# Side-chain changes in an antibody Fv against a Leeuwenhoekiella DUF306 domain-containing protein

Target, the DUF306 domain-containing protein from Leeuwenhoekiella (residues unprefixed): MKTFAVMLLLVFVSFSACKSTDKKIKGPKGEYIVASIKKDTVAGKEIQLIFDEEKGQVSGKAVCNSYSATYVVSGNNIKFSPAVSTKMMCPEGTSIEYNFFQALLNAKTFSLKSNKLSLLDAEEQPILIAK

Starting Fv (heavy chain H: and light chain L:, each numbered sequentially): VH: EVQLVESGGGLVQPGGSLRLSCAASGFTLSDYRIHWVRKAPGKGLEWVARIRPRYGFIRYADSVKGRFTISADTSKNTAYLQMNSLRAEDTAVYYCSRIRKGSPGSFDYWGQGTLVTVSS VL: DIQMTQSPSSLSASVGDRVTITCRASQDILNFLAWYQEKPGKAPKLLIYSASTLQSGVPSRFSGSRSGTDFTLTISSLQPEDFATYYCQQEVNFTATFGQGTKVEIK

A model of the two together, with the target as the first chain:
Amino acid sequence: MKTFAVMLLLVFVSFSACKSTDKKIKGPKGEYIVASIKKDTVAGKEIQLIFDEEKGQVSGKAVCNSYSATYVVSGNNIKFSPAVSTKMMCPEGTSIEYNFFQALLNAKTFSLKSNKLSLLDAEEQPILIAK
Amino acid sequence: EVQLVESGGGLVQPGGSLRLSCAASGFTLSDYRIHWVRKAPGKGLEWVARIRPRYGFIRYADSVKGRFTISADTSKNTAYLQMNSLRAEDTAVYYCSRIRKGSPGSFDYWGQGTLVTVSS
Amino acid sequence: DIQMTQSPSSLSASVGDRVTITCRASQDILNFLAWYQEKPGKAPKLLIYSASTLQSGVPSRFSGSRSGTDFTLTISSLQPEDFATYYCQQEVNFTATFGQGTKVEIK
């Protein structure tokens, strides 16, 4: 009789803790360096994601060009606007910049684990990893 | 509360060396982009160098490339500027500053500066 | 290299005047431009970032605008504490380039 009451109390506390706080997914915030775009490792290029959560704006430098885009978050869903960028010649980074901007456009969901941001496409495949 | 304090300035002869320090308090150095900017007498602000201490990315102005070395010791929350082969035109007040979070490149906090005089 | 050209290099004004300072970038920098105030013996102070966003604690008489590669700092009603040198600054290439400065002097 008394042991069942204690177990019931622990179960109730567990359900309350699981239900409330960790189900709200906050969007990306702060600053990240892109580690990979699909299969390509790009960590040495210093490709920046600088999230301003208050303005819903992301900005930084791709490889040669600076860019700005807006984003919206709903749960684990994310949508980026097409980026506006400067138009400098980028012989060593033209394809990497293109792939970076395409990854933002194709992103549908995100995952935040520790210091790792993952952007995923419509098929839940990771298309950009940043740290 | 947020502070940057420069030190290590002084009088040095041409060809000499100095090491500047930028001690940060009220924030973690490795969370920010850190820059050195200088102001020569009668002249404007001139960017010198930057570091991202977390990642080790470094850039220099062409005027100091090969002569100056920026570094950071995150355990001491301090950035450094090693200045070698100093020239008269390196005479300036040297500021360290950080980039505002959420901004692509605006400097929200500056130290008070340290004077470097390169003169015979 | 991106060059930032400020105009004018100096101006004289009276308390209460509307002051306009311009900065022209040699190429497109989007809205990546900041404005600073510098007083003798003091470090520069951030006024405006992202071309038009007012830094916290800066009086609303300061404003910034962009038209293509032309950027403007406006002080709507000059106050005694506004006599200083003003700099624009871009950050597009992991570096910073400042304009040469505009000294605002008392008439």
């Amino acid at each position: 009789m008394k042991t069942f009451a204690v177990m019931l109390l622990l179960v109730f506390v567990s359900f309350s803790a699981c239900k409330s706080t960790d189900k709200k997914i906050k969007g990306p915030k702060g600053e990240y360096i892109v580690a990979s775009i699909k299969k390509d490792t790009v960590a040495g290029k210093e490709i920046q994601l600088i999230f301003d959560e208050e303005k819903g704006q992301v900005s930084g430098k791709a490889v040669c060009n600076s860019y700005s885009a807006t984003y919206v978050v709903s749960g684990n869903n994310i949508k980026f606007s097409p980026a506006v960028s400067t138009k400098m010649m980028c012989p060593e980074g033209t394809s990497i910049e293109y792939n970076f901007f395409q990854a933002l456009l194709n992103a549908k969901t995100f995952s935040l684990k520790s210091n790792k941001l993952s952007l995923l496409d419509a098929e839940e495949q990771p298309i950009l990893i940043a740290k | 509360e947020v502070q940057l304090v420069e030190s290590g300035g002084g009088l040095v002869q041409p060809g000499g060396s100095l090491r500047l320090s930028c001690a940060a308090s009220g924030f973690t150095l490795s969370d920010y982009r850190i820059h050195w900017v200088r102001k020569a007498p009668g002249k404007g602000l001139e960017w010198v160098a930057r570091i991202r201490p977390r990642y080790g990315f470094i850039r220099y102005a062409d005027s100091v490339k090969g002569r100056f070395t920026i570094s950071a010791d995150t355990s001491k929350n301090t950035a450094y500027l090693q200045m070698n082969s100093l020239r008269a035109e390196d005479t300036a007040v040297y500021y360290c500053s950080r980039i505002r979070k959420g901004s692509p490149g605006s400097f929200d906090y500056w130290g008070q500066g340290t004077l470097v005089t390169v003169s015979s | 290299d991106i060059q930032m050209t400020q105009s004018p290099s100096s101006l004289s004004a009276s308390v209460g005047d509307r002051v306009t300072i311009t900065c022209r970038a040699s190429q497109d920098i989007l809205n990546f431009l900041a404005w600073y105030q510098e007083k003798p013996g003091k470090a520069p102070k951030l006024l405006i970032y992202s071309a038009s966003t007012l830094q916290s604690g800066v009086p609303s008489r300061f404003s910034g605008s962009r038209s293509g590669t032309d950027f403007t700092l406006t002080i709507s009603s000059l106050q005694p504490e506004d006599f200083a040198t003003y700099y624009c600054q871009q950050e597009v290439n992991f570096t910073a380039t400042f304009g040469q400065g505009t000294k605002v002097e008392i008439k």

All structures and binding outcomes described here come from computation, and none from experiment.

## 1. L:D28E

L:D28E is scored, and the predicted verdict is neutral. In CDR-L1, aspartate and the longer glutamate both only graze target T86. The starting Fv remains the template, the best design so far and the basis of the next mutant.

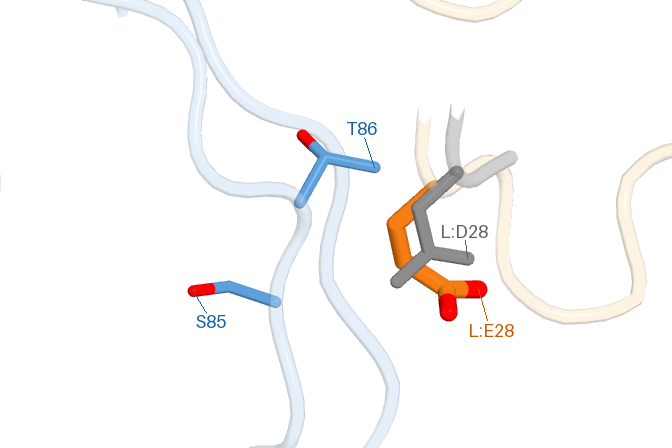
L:D28E near target S85 and T86, with the old side chain gray, the new one orange and target residues blue. Each close-up shows one of several predicted models, with close polar atoms joined by dashes; the description keeps to bonds found in a majority of the models.

## 2. H:R33Y

The H:R33Y mutant is set against the template, and its predicted binding is superior. In CDR-H1, arginine forms a salt bridge with target E31, whereas tyrosine hydrogen-bonds to E46 and Q48 and rests against E46. H:K101 gains a salt bridge to E31, which suggests that the Fv adds polar contacts without leaving that acid short of a partner. The change is carried forward.

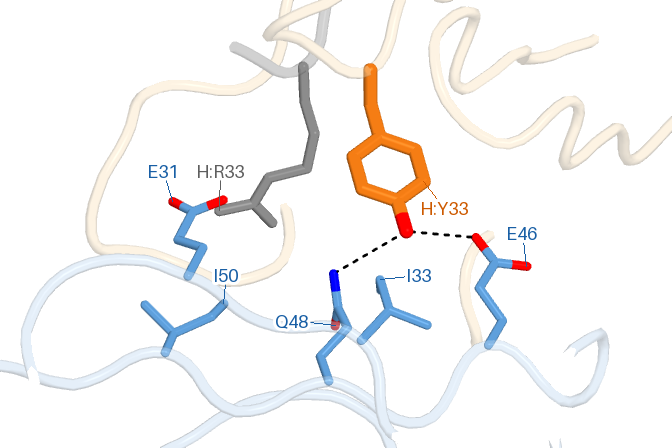
H:R33Y with target E31, I33, E46, Q48 and I50.

## 3. L:I29Y + L:F32H

The L:I29Y + L:F32H pair seems to hurt predicted binding severely. L:I29 only brushes target T86, and tyrosine is similarly peripheral to T86 and M88. Further along CDR-L1, histidine trades the packing of L:F32 against S66 and Y67 for a hydrogen bond to S68. The H:Y33 bond to Q48, the H:R59 salt bridge to E46 and the L:L30 contact with V84 also disappear. Neither change can be blamed alone, and both are dropped.

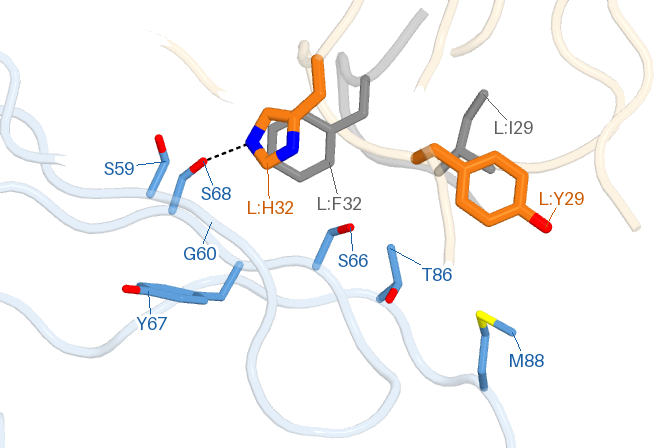
L:I29Y + L:F32H with target S66, Y67, S68, T86 and M88.

## 4. H:Y33F

Scoring H:Y33F returns a predicted loss. Without the hydroxyl, the hydrogen bonds to target E46 and Q48 vanish, and the ring sits loosely beside them and E31. A wholly nonpolar side chain probably suits this acidic, polar patch poorly. Tyrosine stays.

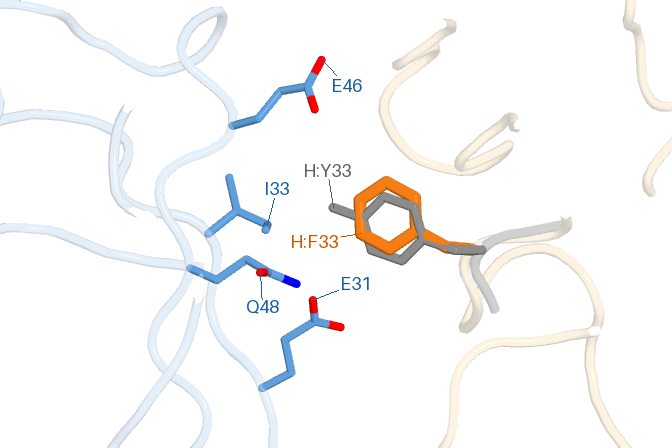
H:Y33F with target E31, I33, E46 and Q48.

## 5. L:I29E

Against the template, the L:I29E mutant is far inferior in computed binding. Isoleucine makes only glancing contact with target T86, while glutamate packs against V84. H:P104 gains contact with I50 and L:L30 with S66, although H:Y33 loses its bond to Q48. These contacts do not explain so large a loss. Position 29 commonly anchors CDR-L1 in the domain core, so a charge here may disturb the loop. Isoleucine is retained.

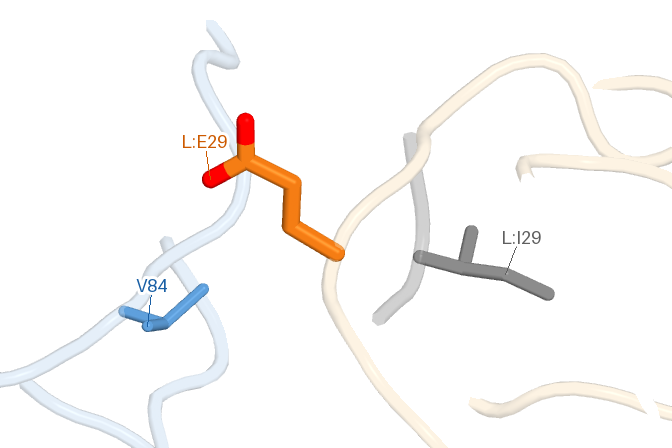
L:I29E near target V84, with the old binder laid onto the new pose.

## 6. L:F94L

The L:F94L change seems to help predicted binding. In CDR-L3, phenylalanine lies against target E46 and K61, whereas leucine finds no consistent partner in this model, and H:Y33 loses its bond to Q48. The contacts do not account for the gain, though a smaller side chain may let the neighboring loops settle more easily. Leucine joins the template.

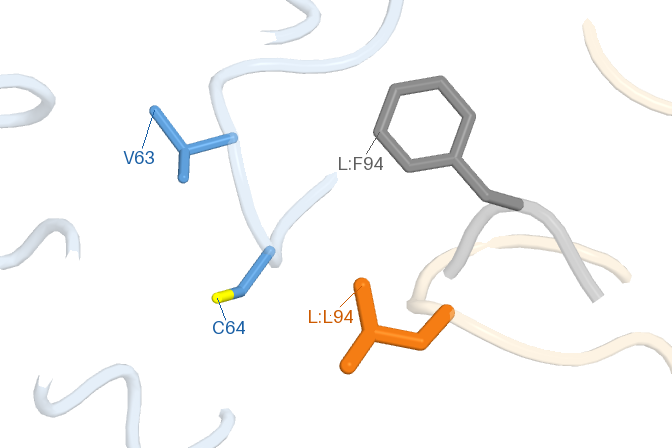
L:F94L near target V63 and C64, with the old binder laid onto the new pose.

## 7. H:K101Y + L:D28E

H:K101Y + L:D28E is scored, and the verdict is a predicted gain. In CDR-H3, the lysine salt bridge to target E31 gives way to a tyrosine that covers G30 and E31 and hydrogen-bonds to the E31 backbone. A flat ring plausibly suits the main chain left exposed at a glycine. L:E28 now packs against T86, which aspartate only grazes.

L:L30 gains contact with S66, L:F32 with G60 and L:L94 with E46, while L:F32 leaves Y67 and L:V92 leaves T86. The neutral result of L:D28E in mutant 1 points toward the tyrosine, but that comparison uses a different template. Both changes are carried forward.

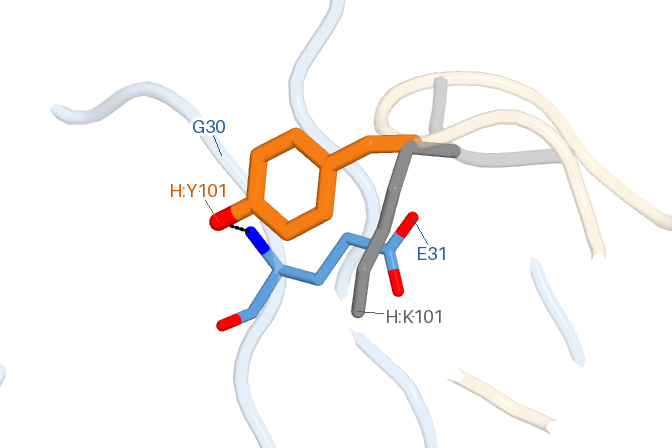
H:K101Y with target G30 and E31.

## 8. H:S103F

Compared with the template, the H:S103F mutant shows inferior modelled binding. This CDR-H3 serine lies at the fringe of target E31 and I50, and phenylalanine still only skims I50. Although L:F32 regains Y67 and L:V92 regains T86, the H:G102 backbone bond to E31 is lost, as is the packing of H:Y33 against E46 and L:E28 against T86. The bulk apparently shifts the loop without making a useful contact of its own. Serine stays.

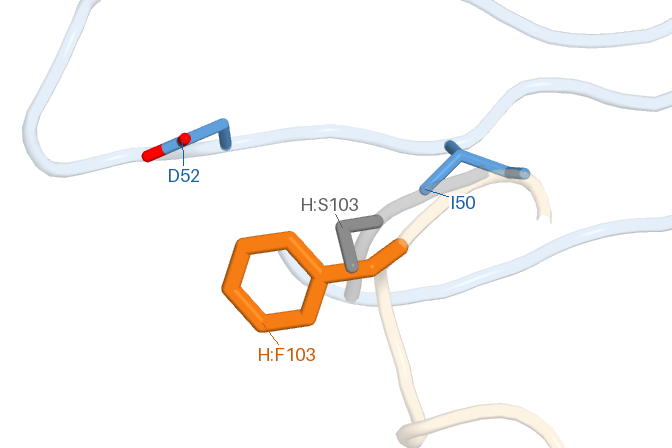
H:S103F with target I50 and D52.

## 9. H:G102S

The H:G102S change appears to hurt greatly in the prediction. Glycine hydrogen-bonds through its backbone to target E31, while serine loses that bond and scarcely reaches I50. L:V92 gains T86, but framework residue L:I2 loses M88, L:E28 loses T86 and L:L30 loses S66. So large an effect from a small side chain suggests that CDR-H3 needs the backbone geometry or close approach that glycine allows. The template is unchanged.

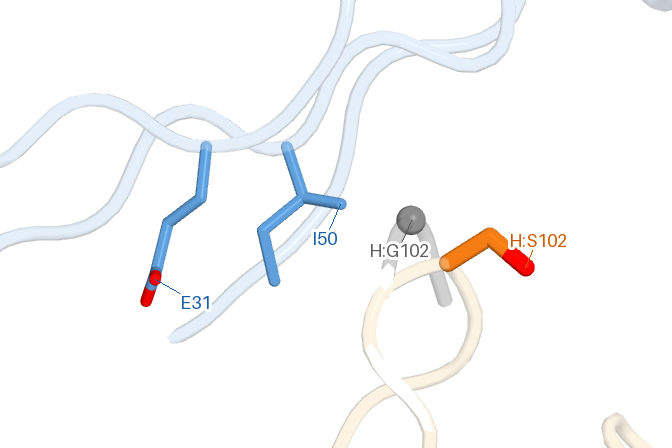
H:G102S with target E31 and I50.

## 10. L:T53D

Scoring L:T53D gives a neutral prediction. In CDR-L2, a hydrogen bond to target K55 becomes a salt bridge. The added attraction may be offset by the cost of stripping water from the charges. Threonine is kept.

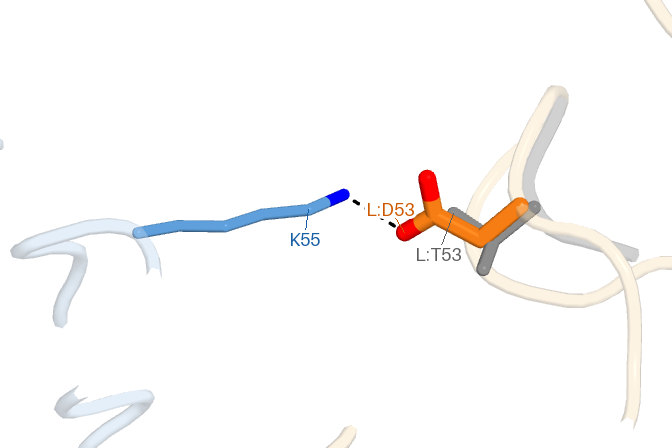
L:T53D with target K55.

## 11. H:Y33N + H:Y55N

The H:Y33N + H:Y55N mutant is set against the template, and its predicted binding is indistinguishable. H:N33 hydrogen-bonds to target E31 in place of the tyrosine's contacts with E46. In CDR-H2, H:Y55 packs against I33 and bonds to the K131 backbone, whereas asparagine merely brushes I33. H:R52 takes over both contacts, which may explain the tolerance. H:F57 also moves from I33 and G44 to A43, and H:Y101 loses its bond to the E31 backbone. Neither change is adopted.

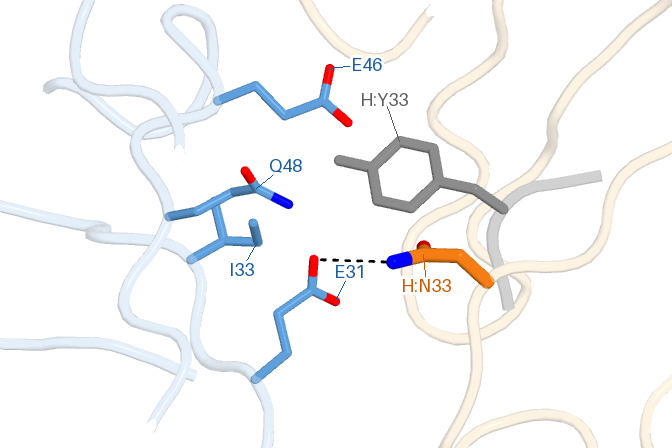
H:Y33N with target E31, I33, E46 and Q48.

## 12. L:L30F

The L:L30F change seems to hurt computed binding. This CDR-L1 leucine spans target S66, Y67, V84 and S85. Phenylalanine keeps V84 and S85 and adds T86, but gives up S66 and Y67. L:F32 gains Y67 and L:V92 gains T86, yet H:Y33 loses its hold on E46 and H:Y55 its bond to K131. The larger ring may tilt the Fv at the heavy chain's expense. Leucine stays.

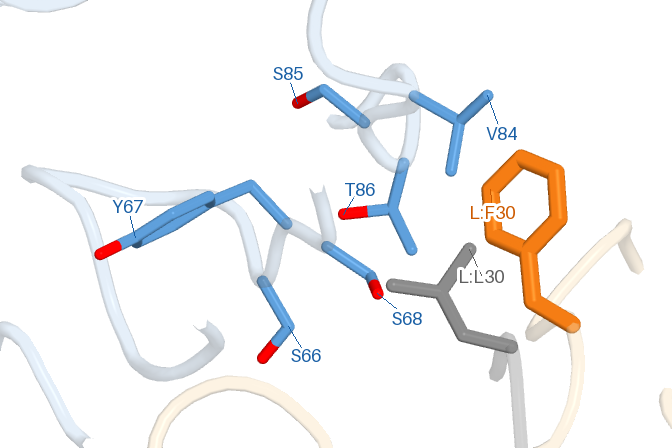
L:L30F with target S66, Y67, V84, S85 and T86.

## 13. H:G102H + L:L94I

H:G102H + L:L94I is scored, and the verdict is a predicted loss. Histidine forfeits the glycine's backbone bond to target E31 and only grazes I50. Isoleucine keeps the template leucine's contacts with Q48 and K61 but not with E46. Packing is also lost between H:Y101 and E31, L:I2 and M88, and L:E28 and T86. The resemblance to mutant 9 implicates the glycine replacement, although the share due to L:L94I is unknown. Both changes are dropped.

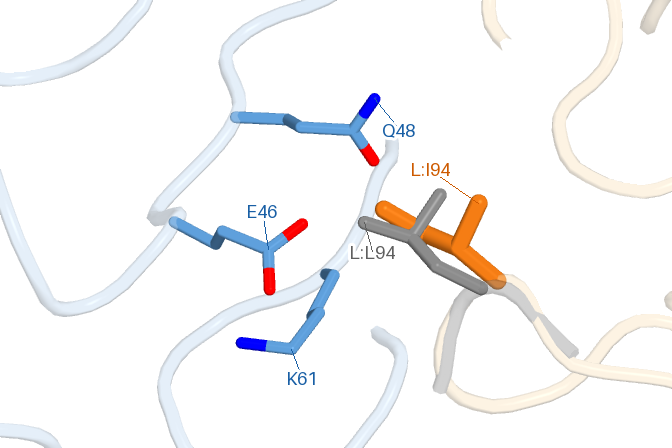
L:L94I with target E46, Q48 and K61.

## 14. H:Y33N

Beside the template, the H:Y33N mutant is indistinguishable in modelled binding. Tyrosine bonds to and rests against target E46, while asparagine hardly reaches E46 or Q48. L:N93 also loses contact with K61, and L:L94 with Q48. These losses leave the tolerance unexplained, but comparison with phenylalanine and arginine suggests that an uncharged polar group matters more here than a ring or a particular bond. The template keeps tyrosine.

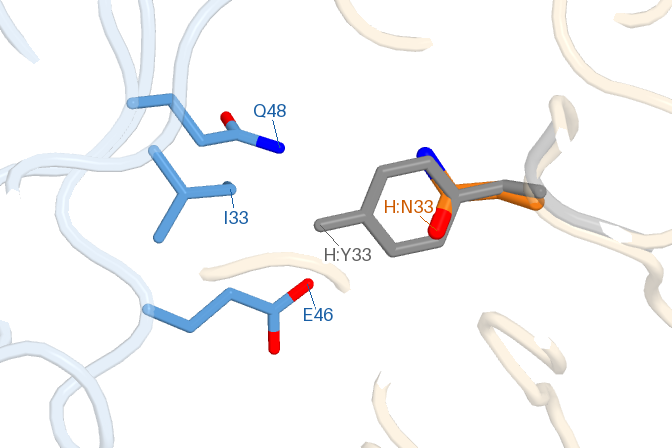
H:Y33N with target I33, E46 and Q48.

## 15. H:Y33R + L:L94F

The H:Y33R + L:L94F pair, which restores two starting residues, seems to hurt predicted binding. Arginine leaves target E46 for a salt bridge with E31, and phenylalanine contacts E46 and K61 but not Q48. H:R52 gains a salt bridge to E46, while light-chain contacts rearrange, with L:I2 losing M88 and L:L30 losing S66. The result agrees with mutants 2 and 6, and suggests that extra salt bridges need not improve this interface. Neither reversion is kept.

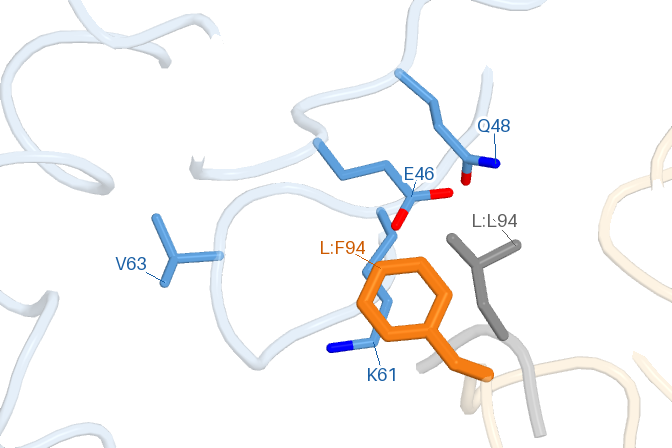
L:L94F with target E46, Q48, K61 and V63.

## 16. H:F57N + H:Y101L

Scoring H:F57N + H:Y101L returns a large predicted loss. In CDR-H2, phenylalanine spreads over target I33, G44 and E46, whereas asparagine engages only E46, by packing and a hydrogen bond. H:L101 keeps none of the tyrosine's contacts with G30 and E31. The neighboring H:G102 bond to E31 also goes, along with the L:I2 contact with M88 and the L:E28 contact with T86. Two aromatic surfaces are removed together, so their contributions cannot be separated. The template stands.

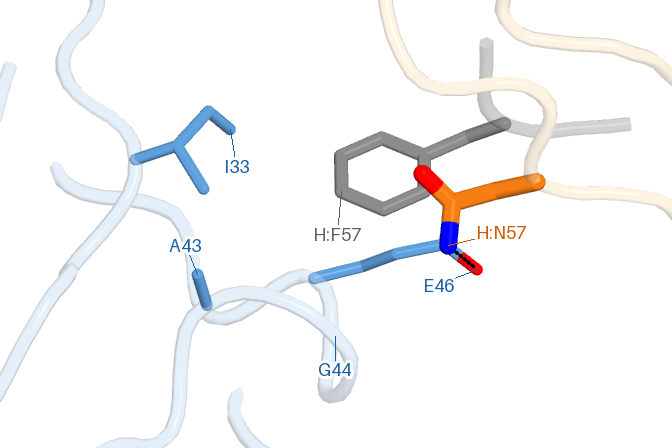
H:F57N with target I33, A43, G44 and E46.

## 17. H:F57P + H:R100K

The H:F57P + H:R100K mutant is set against the template, and its computed binding is far inferior. Proline retains target E46 but loses I33 and G44. In CDR-H3, arginine is already marginal to E31, and lysine has no lasting contact. H:Y33 no longer packs against E46, nor L:E28 against T86, and H:Y55 loses its bond to K131. Proline may distort CDR-H2 besides removing the aromatic ring, but an effect of H:R100K cannot be excluded. Both changes are discarded.

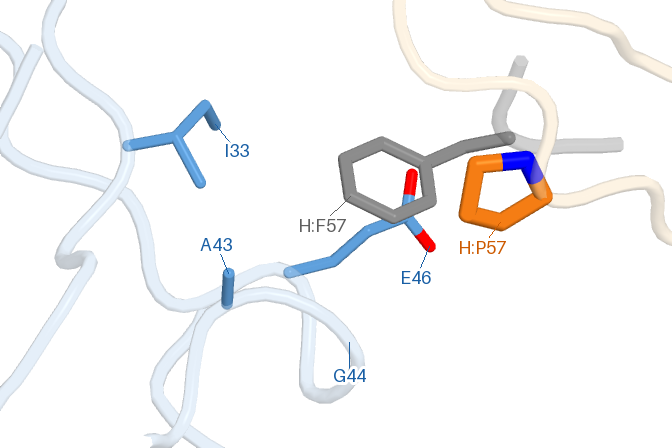
H:F57P with target I33, A43, G44 and E46.

## Final design and predicted preferences of the target

The best design carries H:R33Y + H:K101Y + L:D28E + L:F94L. It is predicted to bind far better than the starting Fv, and its interface is modelled with confidence.

Final Fv: VH: EVQLVESGGGLVQPGGSLRLSCAASGFTLSDYYIHWVRKAPGKGLEWVARIRPRYGFIRYADSVKGRFTISADTSKNTAYLQMNSLRAEDTAVYYCSRIRYGSPGSFDYWGQGTLVTVSS VL: DIQMTQSPSSLSASVGDRVTITCRASQEILNFLAWYQEKPGKAPKLLIYSASTLQSGVPSRFSGSRSGTDFTLTISSLQPEDFATYYCQQEVNLTATFGQGTKVEIK

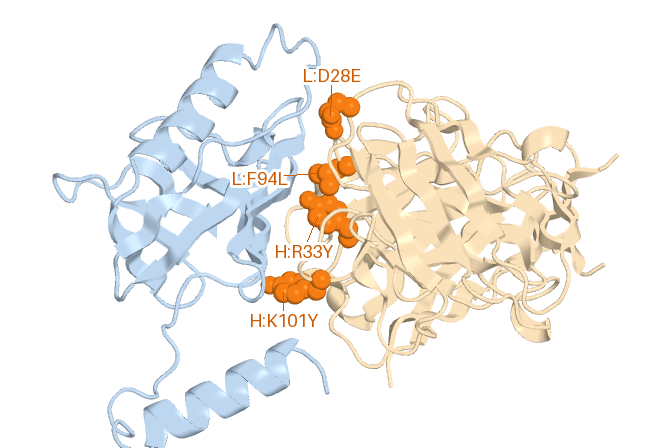
The final complex, with the target pale blue, the binder pale orange and side chains that differ from the start as orange spheres.

The predictions favor a heavy chain that meets target E31 and E46 with both charged and uncharged groups. H:R52 and H:R50 supply the respective salt bridges. H:33 does best with an uncharged polar residue, tyrosine or asparagine, and tyrosine appears to suit H:101, over G30 and E31. Glycine is favored at H:102, where the backbone bonds to E31. The H:F57 ring over I33, G44 and E46 seems worth keeping, although it is only replaced alongside other changes.

On the light chain, the models favor leucine over phenylalanine at L:30, against target S66, Y67, V84 and S85, and at L:94, against E46, Q48 and K61. L:F32 covers S59, G60 and S66, though its role is not isolated. Either acid serves at L:28, and either threonine or aspartate at L:53, opposite K55.

The predictions disfavor arginine or phenylalanine at H:33, serine and probably any side chain at H:102, phenylalanine at H:103 and glutamate at L:29. The last two positions hardly touch the target, so sparse contact does not make a loop residue safe to change.